The binder, a 66-residue minibinder, covers a surface of an RNA pseudouridine synthase from Alcanivoracaceae that is made mostly of loops, bordered by short stretches of helix. Hydrophobic side chains, charged groups and exposed backbone all lie within its reach.

Target sequence: MTALNLIAEQPDFVVLDKPAGVSVHSEDGAGVVAQLSALRDEPLWLVHRLDRDTSGALLLARNREAAAALGTLFAARQVTKFYLGISTRRPQKKTGLITGDMQRSRDGNWRLAREQTRPALTSFVSAAAGDGLRAVLMRPWTGRTHQLRVAMKALGAPLLGDSRYGGAASDRLHLHAWALSFVWQGTARCFQAPLPDAGAFRHPVMCAQAAAWWPPEQIVMPAPSPAQLARIGADQEDC

Starting binder: MLELRGKSPEFYRRLEEILEELGVTEKEWEKFLRLAGPELKYKNEEDALAYVEFTFRNFGDDFSDE

Predicted structure:
Amino acid sequence: MTALNLIAEQPDFVVLDKPAGVSVHSEDGAGVVAQLSALRDEPLWLVHRLDRDTSGALLLARNREAAAALGTLFAARQVTKFYLGISTRRPQKKTGLITGDMQRSRDGNWRLAREQTRPALTSFVSAAAGDGLRAVLMRPWTGRTHQLRVAMKALGAPLLGDSRYGGAASDRLHLHAWALSFVWQGTARCFQAPLPDAGAFRHPVMCAQAAAWWPPEQIVMPAPSPAQLARIGADQEDC
Amino acid sequence: MLELRGKSPEFYRRLEEILEELGVTEKEWEKFLRLAGPELKYKNEEDALAYVEFTFRNFGDDFSDE
């Protein structure tokens, strides 16, 4: 019984602050797209996805033409995305670029392989979040299933509340889709999901750190090389 | 069980063509109807066909076997 709060409402799209624990699609109209369509009595089109347990900014198109245009932006990797995560452990590096092919493993899990055929690419920086916790600001350059959760596991710092990938127990997965930015009809657009009012995201040190990272576009992170970008650009479908 | 009812004969013909072209199995289609079918309620026939095609092309893995 979770409220559906809009970050933004535009003629061609809305930006939803997706609650954690709600899938984008689910049986009996329980998915967030169906729920929001019912509440608004209007068509909505999924153009990207978030994991069930991930909270934050979800962009939904309001018509067919907008869905096609936004879908093209995501496929061409012209939407910049920033996530906030919290871990109980220090990442092996304070900042870096995590790379590797995503390979399926048991029970619907994914793992980061050493192969670089179609690598998942994630830039990150980290800082204190209070009470010995670590805040991580992440920029995924790709959109693979569980990519950020697997990246954090690979750093030796699985996300707090991520039971699937070895994080310490908590009331939620501490992964939040914090900001989206893209050019829409010639105008730069940036949308921010507020920090969740839950878990370790409430800690004053975490809140102060998130504020210090705003706007995240100004935070310098190691970036993919041209060769790495060419690999994912040459293979524009990330399914 | 979700059903697509009240559509024109042309809608069903075009739907079948889309599903065949994309290689969508009966099992995948049934899962789509369960998970995303409620979203079609708010779309006219042209938009519903486009949504089915768009959704399978971009998020087809959501409807494959687990």

All structures and binding effects described here are computed; none has been measured. Each variant is built on, and compared with, the reference, meaning the best design up to that point. Replacements are always in the binder.

## Variant 1: E46->R and F63->Y

The E46->R, F63->Y variant is predicted to lose much of its affinity. In the reference, E46 on helix 3 only grazes target R64, and loop residue F63 only grazes target H25. The variant cannot be placed reliably. Arginine may be repelled by target R64, but the two replacements cannot be separated.

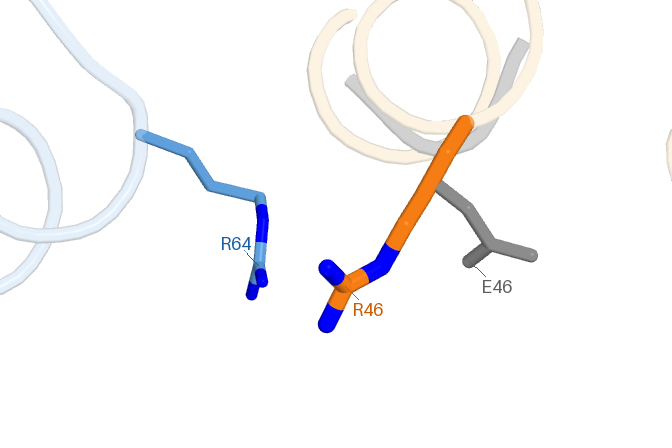
E46->R beside target R64, with the old side chain gray, the new one orange and the target's residues blue. Dashes in these pictures mark polar contacts in a single prediction; the text counts only contacts that most of the models share.

## Variant 2: E39->K

The model indicates severely impaired binding for E39->K. On helix 2, E39 hydrogen-bonds to target H25 and rests against target V33 and A34. With lysine, no dependable complex emerges. Lysine reverses the charge and cannot accept a hydrogen bond, so the loss of the histidine pairing is a likely cause.

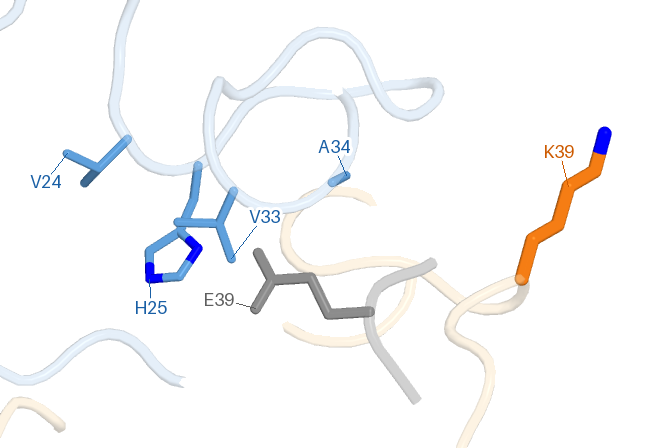
E39->K, laid onto the earlier design's pose, with target V24, H25, V33 and A34.

## Variant 3: E39->K and D47->L

E39->K and D47->L, applied together, yield a far looser predicted binder. D47, on helix 3, lies against target W45 and forms a salt bridge with target R64, which leucine cannot do. The binding mode is uncertain, and since E39->K is highly damaging alone, this says little about position 47.

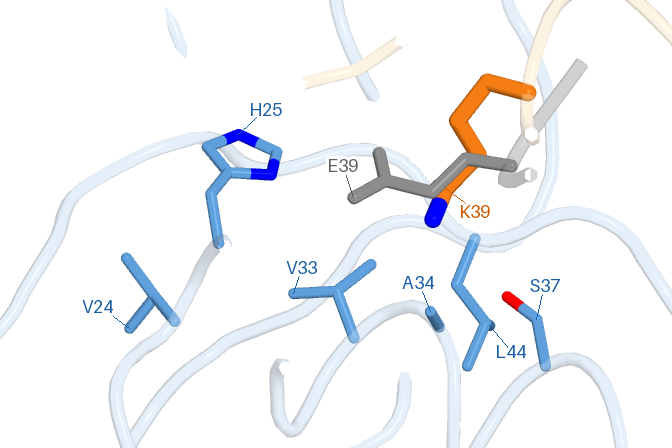
E39->K with target V24, H25, V33, A34, S37 and L44.

## Variant 4: E46->K and F63->Y

Modelled engagement of the target by the E46->K, F63->Y variant wanes sharply. No trustworthy arrangement replaces the original's marginal contacts. Lysine, like arginine, brings positive charge toward target R64, but both variants also carry F63->Y, which could equally be responsible.

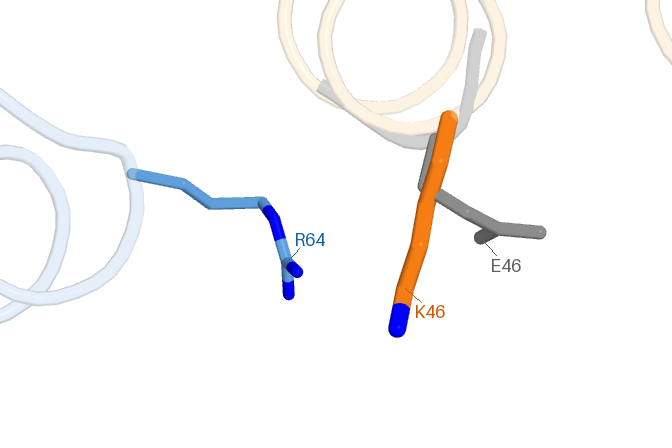
E46->K beside target R64.

## Variant 5: E39->W

E39->W, when placed in the reference, strongly weakens predicted binding. The glutamate's hydrogen bond to target H25 gives way to an unresolved interface. Tryptophan adds bulk without positive charge, so charge reversal cannot explain both it and lysine. Both lack the carboxylate, which is probably what this site needs.

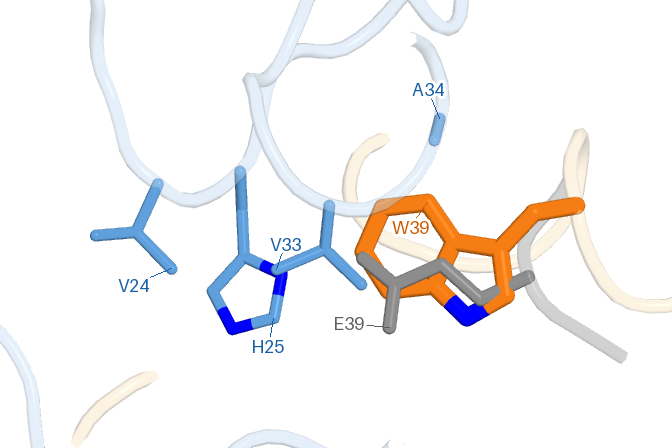
E39->W with target V24, H25, V33 and A34.

## Variant 6: F59->L and D62->N

The F59->L, D62->N variant loses predicted affinity. Binder loop residue F59 spans target L46, V47, H48 and R49, whereas the smaller leucine reaches only L46. Neutral N62 trades the aspartate's salt bridge with target R49 for a backbone hydrogen bond to that residue and a hydrogen bond to target T145.

Elsewhere, binder E39 switches its hydrogen bonding from target H25 to target S37 and the A34 backbone. Binder A36 settles against target H25, and binder Y42 leaves target D41. The new contacts apparently do not repay the lost aromatic coverage and charge pairing.

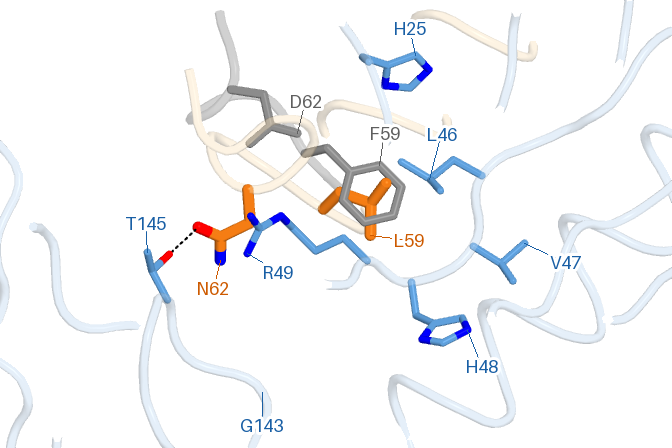
F59->L and D62->N with target H25, L46, V47, H48, R49, G143 and T145.

## Variant 7: K43->P and F54->L

For K43->P with F54->L, the model gives greatly impaired binding. Binder loop residue K43 touches target P43 and W45 and hydrogen-bonds to the target L44 backbone, while F54 on helix 3 meets target A67. The variant finds no convincing placement. Proline removes a donor and restricts the loop, and leucine shortens a hydrophobic contact; either could matter.

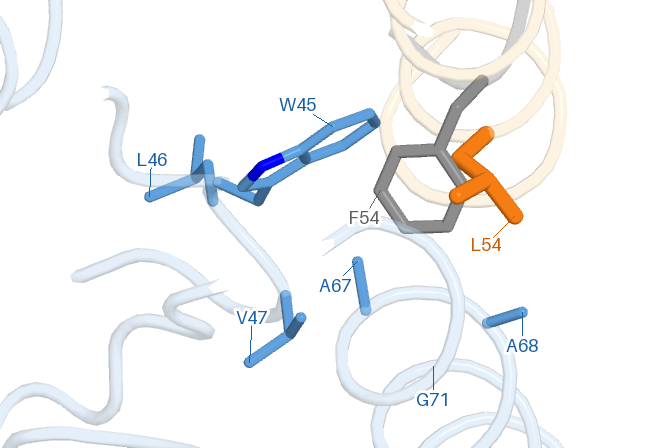
F54->L with target W45, L46, V47, A67, A68 and G71.

## Variant 8: D47->K and E66->Q

Applying D47->K and E66->Q yields a much looser binder in the prediction. Lysine puts a positive charge where D47 pairs with target R64, and glutamine neutralizes the terminal E66, which just brushes target R104. The resulting complex is too uncertain to inspect. The reversal at 47 is the likelier cause, though it is not isolated.

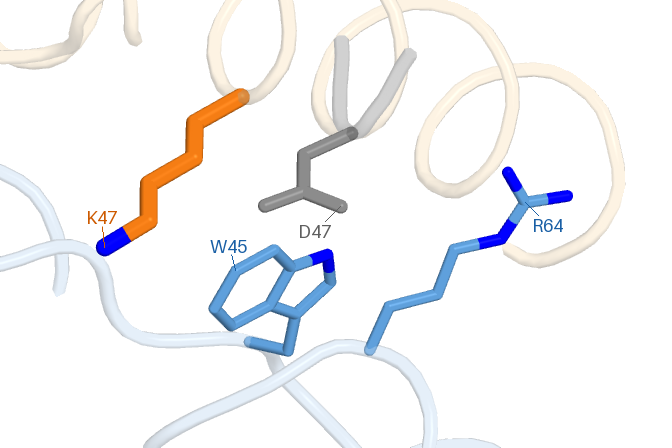
D47->K with target W45 and R64.

## Variant 9: E46->R and F59->W

Computed engagement by the E46->R, F59->W variant falls steeply, and the binder has no well-defined position. Tryptophan may fit poorly where F59 covers target L46 through R49. However, a basic residue at binder position 46 now accompanies a large loss even without F63->Y, which strengthens the suspicion of repulsion by target R64.

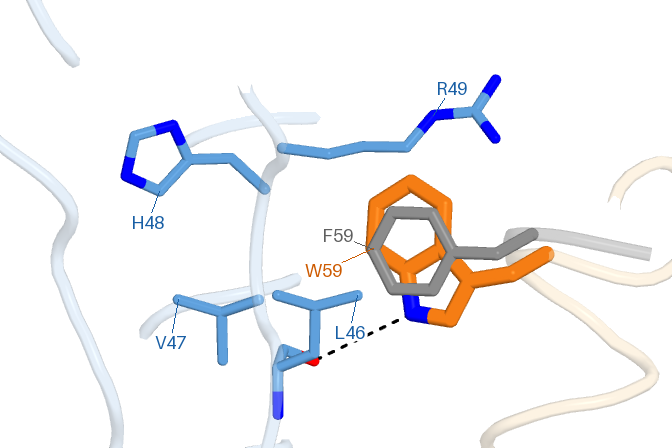
F59->W with target L46, V47, H48 and R49.

## Variant 10: A36->V and G60->P

A36->V and G60->P, placed in the reference, shift predicted binding favorably. On helix 2, alanine scarcely reaches target H25, while valine's two extra methyl groups let it pack there. Loop position 60 makes no lasting target contact as either residue, though proline may stiffen the loop.

The interface also adjusts. Binder L35 exchanges packing on target S26 for a hydrogen bond between their backbones, binder P38 moves from target G29 to S26, and binder Y51 gains a hydrogen bond to the target L46 backbone. Binder R34 loses its salt bridge with target E27. Neither replacement can take sole credit, and both enter the new reference.

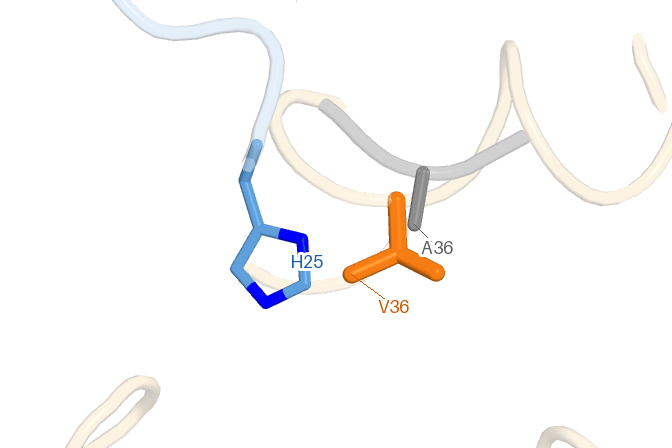
A36->V beside target H25.

## Variant 11: Y42->L and D62->S

The Y42->L, D62->S variant is expected to lose a great deal of affinity. Binder loop residue Y42 lies on target S37 and A38, and D62 pairs with target R49. No reliable complex forms. Leucine lacks the broad ring and serine lacks the charge, so two separate holds are probably weakened at once.

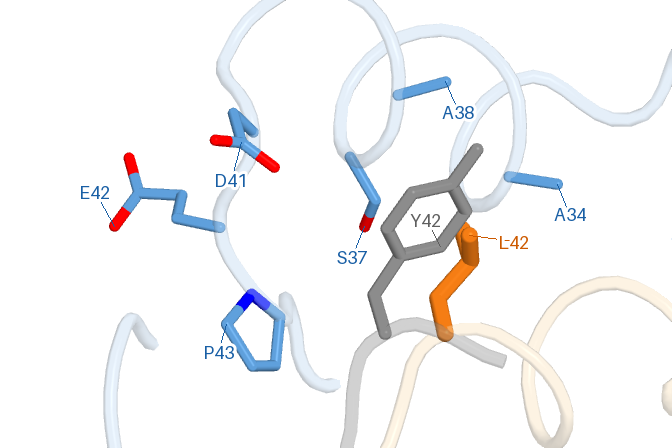
Y42->L with target A34, S37, A38, D41, E42 and P43.

## Variant 12: V36->T and F54->W

Modelled binding is heavily impaired by V36->T with F54->W. Threonine, similar in shape to valine but polar, keeps only a faint contact with target H25. In the reference, F54 packs against target W45, V47 and A67; tryptophan instead meets target A67, A68 and G71 and hydrogen-bonds to the target L46 backbone.

Binder Y51 loses its own bond to that backbone, and binder F59 loses contact with target R49. The larger ring may displace useful neighbors, but the weaker packing at 36 could contribute too.

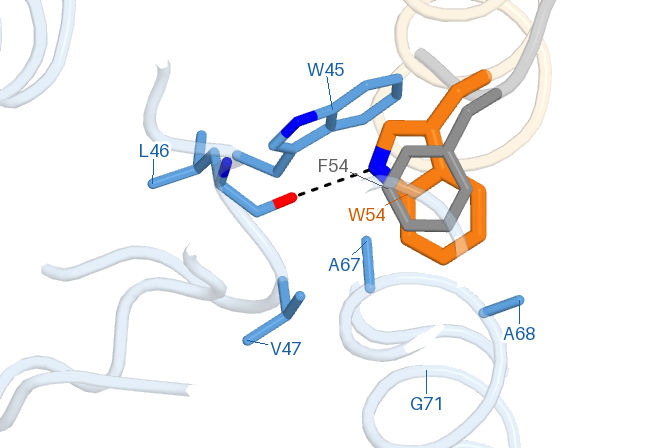
F54->W with target W45, L46, V47, A67, A68 and G71.

## Variant 13: E39->Q and F59->M

E39->Q and F59->M together yield a far looser computed binder, with no credible docking. Glutamine keeps the shape of the glutamate at target H25 but drops its charge. Methionine puts a flexible chain where a flat ring covers target L46 through R49. Both look conservative, yet at least one is poorly tolerated.

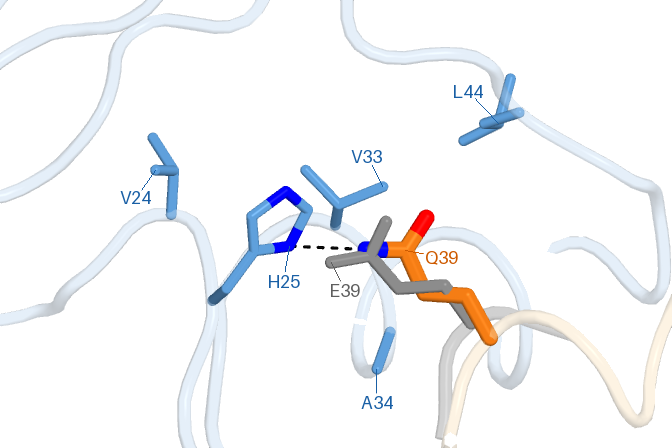
E39->Q with target V24, H25, V33, A34 and L44.

## Variant 14: T55->L

Predicted engagement by the T55->L variant intensifies. T55, on helix 3, has no persistent target contact, whereas the longer leucine packs against target H25. Binder F59 gives up its contact with target L46. This single replacement supports the inference that nonpolar packing around the histidine pays, and it joins the reference.

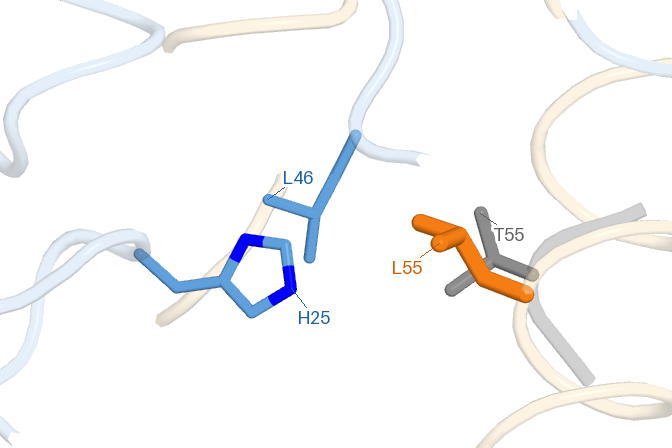
T55->L with target H25 and L46.

## Variant 15: K43->F and A48->I

Placing K43->F and A48->I in the reference moves computed binding in a favorable direction. Lysine touches target W45 and hydrogen-bonds to the target L44 backbone. Phenylalanine forfeits that bond but lies across target P43, L44 and W45, a patch suited to an aromatic ring. Neighboring binder Y42 gains packing on target D41 and E42 and a hydrogen bond to D41.

Position 48, on helix 3, stays clear of the target, so any effect of isoleucine is presumably indirect. The replacements are not separated, and both are carried forward.

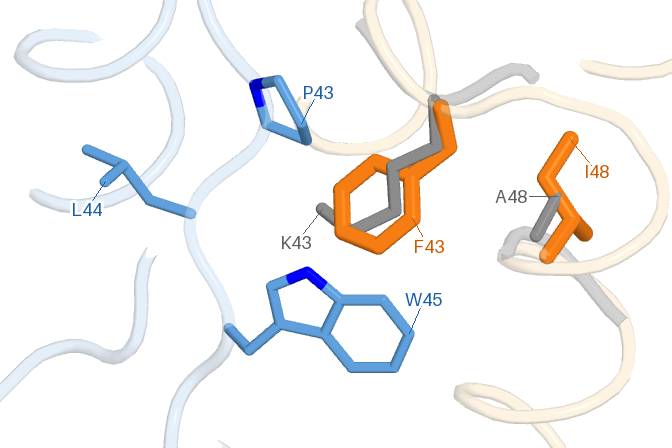
K43->F and A48->I with target P43, L44 and W45.

## Variant 16: E39->T and D47->F

The E39->T, D47->F variant suffers a large predicted loss of affinity, and its placement is unreliable. Threonine is probably too short to reproduce the glutamate's bond to target H25. Phenylalanine might suit target W45 but cannot keep the salt bridge with target R64. Either loss could account for the result.

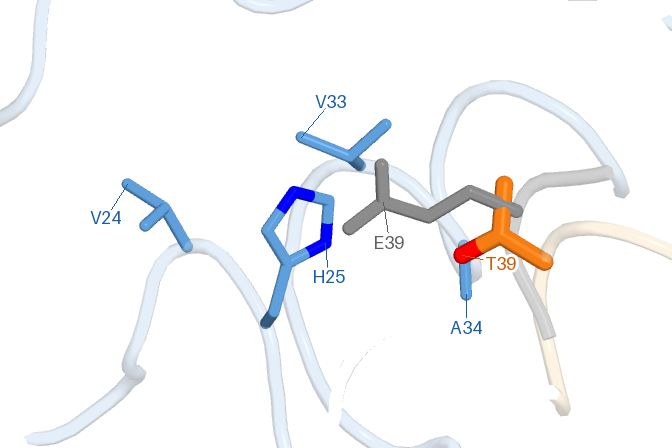
E39->T with target V24, H25, V33 and A34.

## The best design and what the predictions favor

Variant 15 is the best overall, carrying A36->V, K43->F, A48->I, T55->L and G60->P. It is predicted to bind far better than the starting binder, through a confidently modelled interface.

Final binder: MLELRGKSPEFYRRLEEILEELGVTEKEWEKFLRLVGPELKYFNEEDILAYVEFLFRNFPDDFSDE

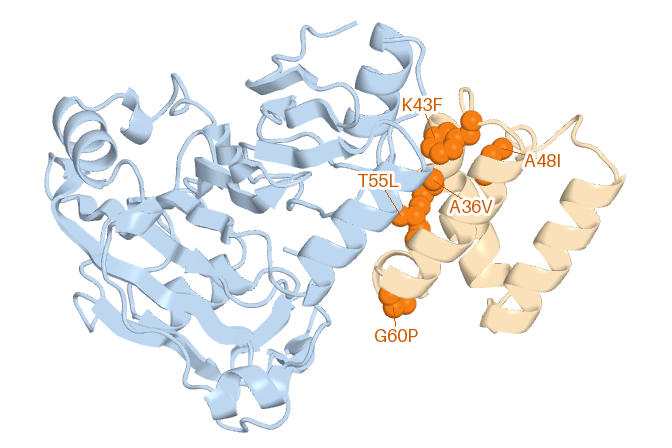
The whole final complex, with the target pale blue, the binder pale orange and side chains that differ from the start shown as orange spheres.

Around target H25, the predictions favor glutamate at binder position 39 and nonpolar packing from V36 and L55. Leucine is the only gain isolated by a single replacement, although its histidine contact does not appear in the final complex. Along target P43 to R49, they favor aromatic cover from binder Y42, F43, Y51, F54 and F59, with Y51 also bonding to the backbone. Binder P60 and I48 accompany gains without touching the target.

The target's arginines appear to want acidic partners. In the final model, binder E46 and D47 pair with target R64, binder D62 with target R49, and binder E66 with target R104, although D62 also sits near the like-charged target D238.

The predictions argue most directly against replacing binder E39. With the caution due to paired replacements, they also argue against positive charge at binder positions 46 and 47, removing the acid at 47 or 62, and exchanging the rings at 42, 54 and 59 for aliphatic chains or, at 54 and 59, for tryptophan.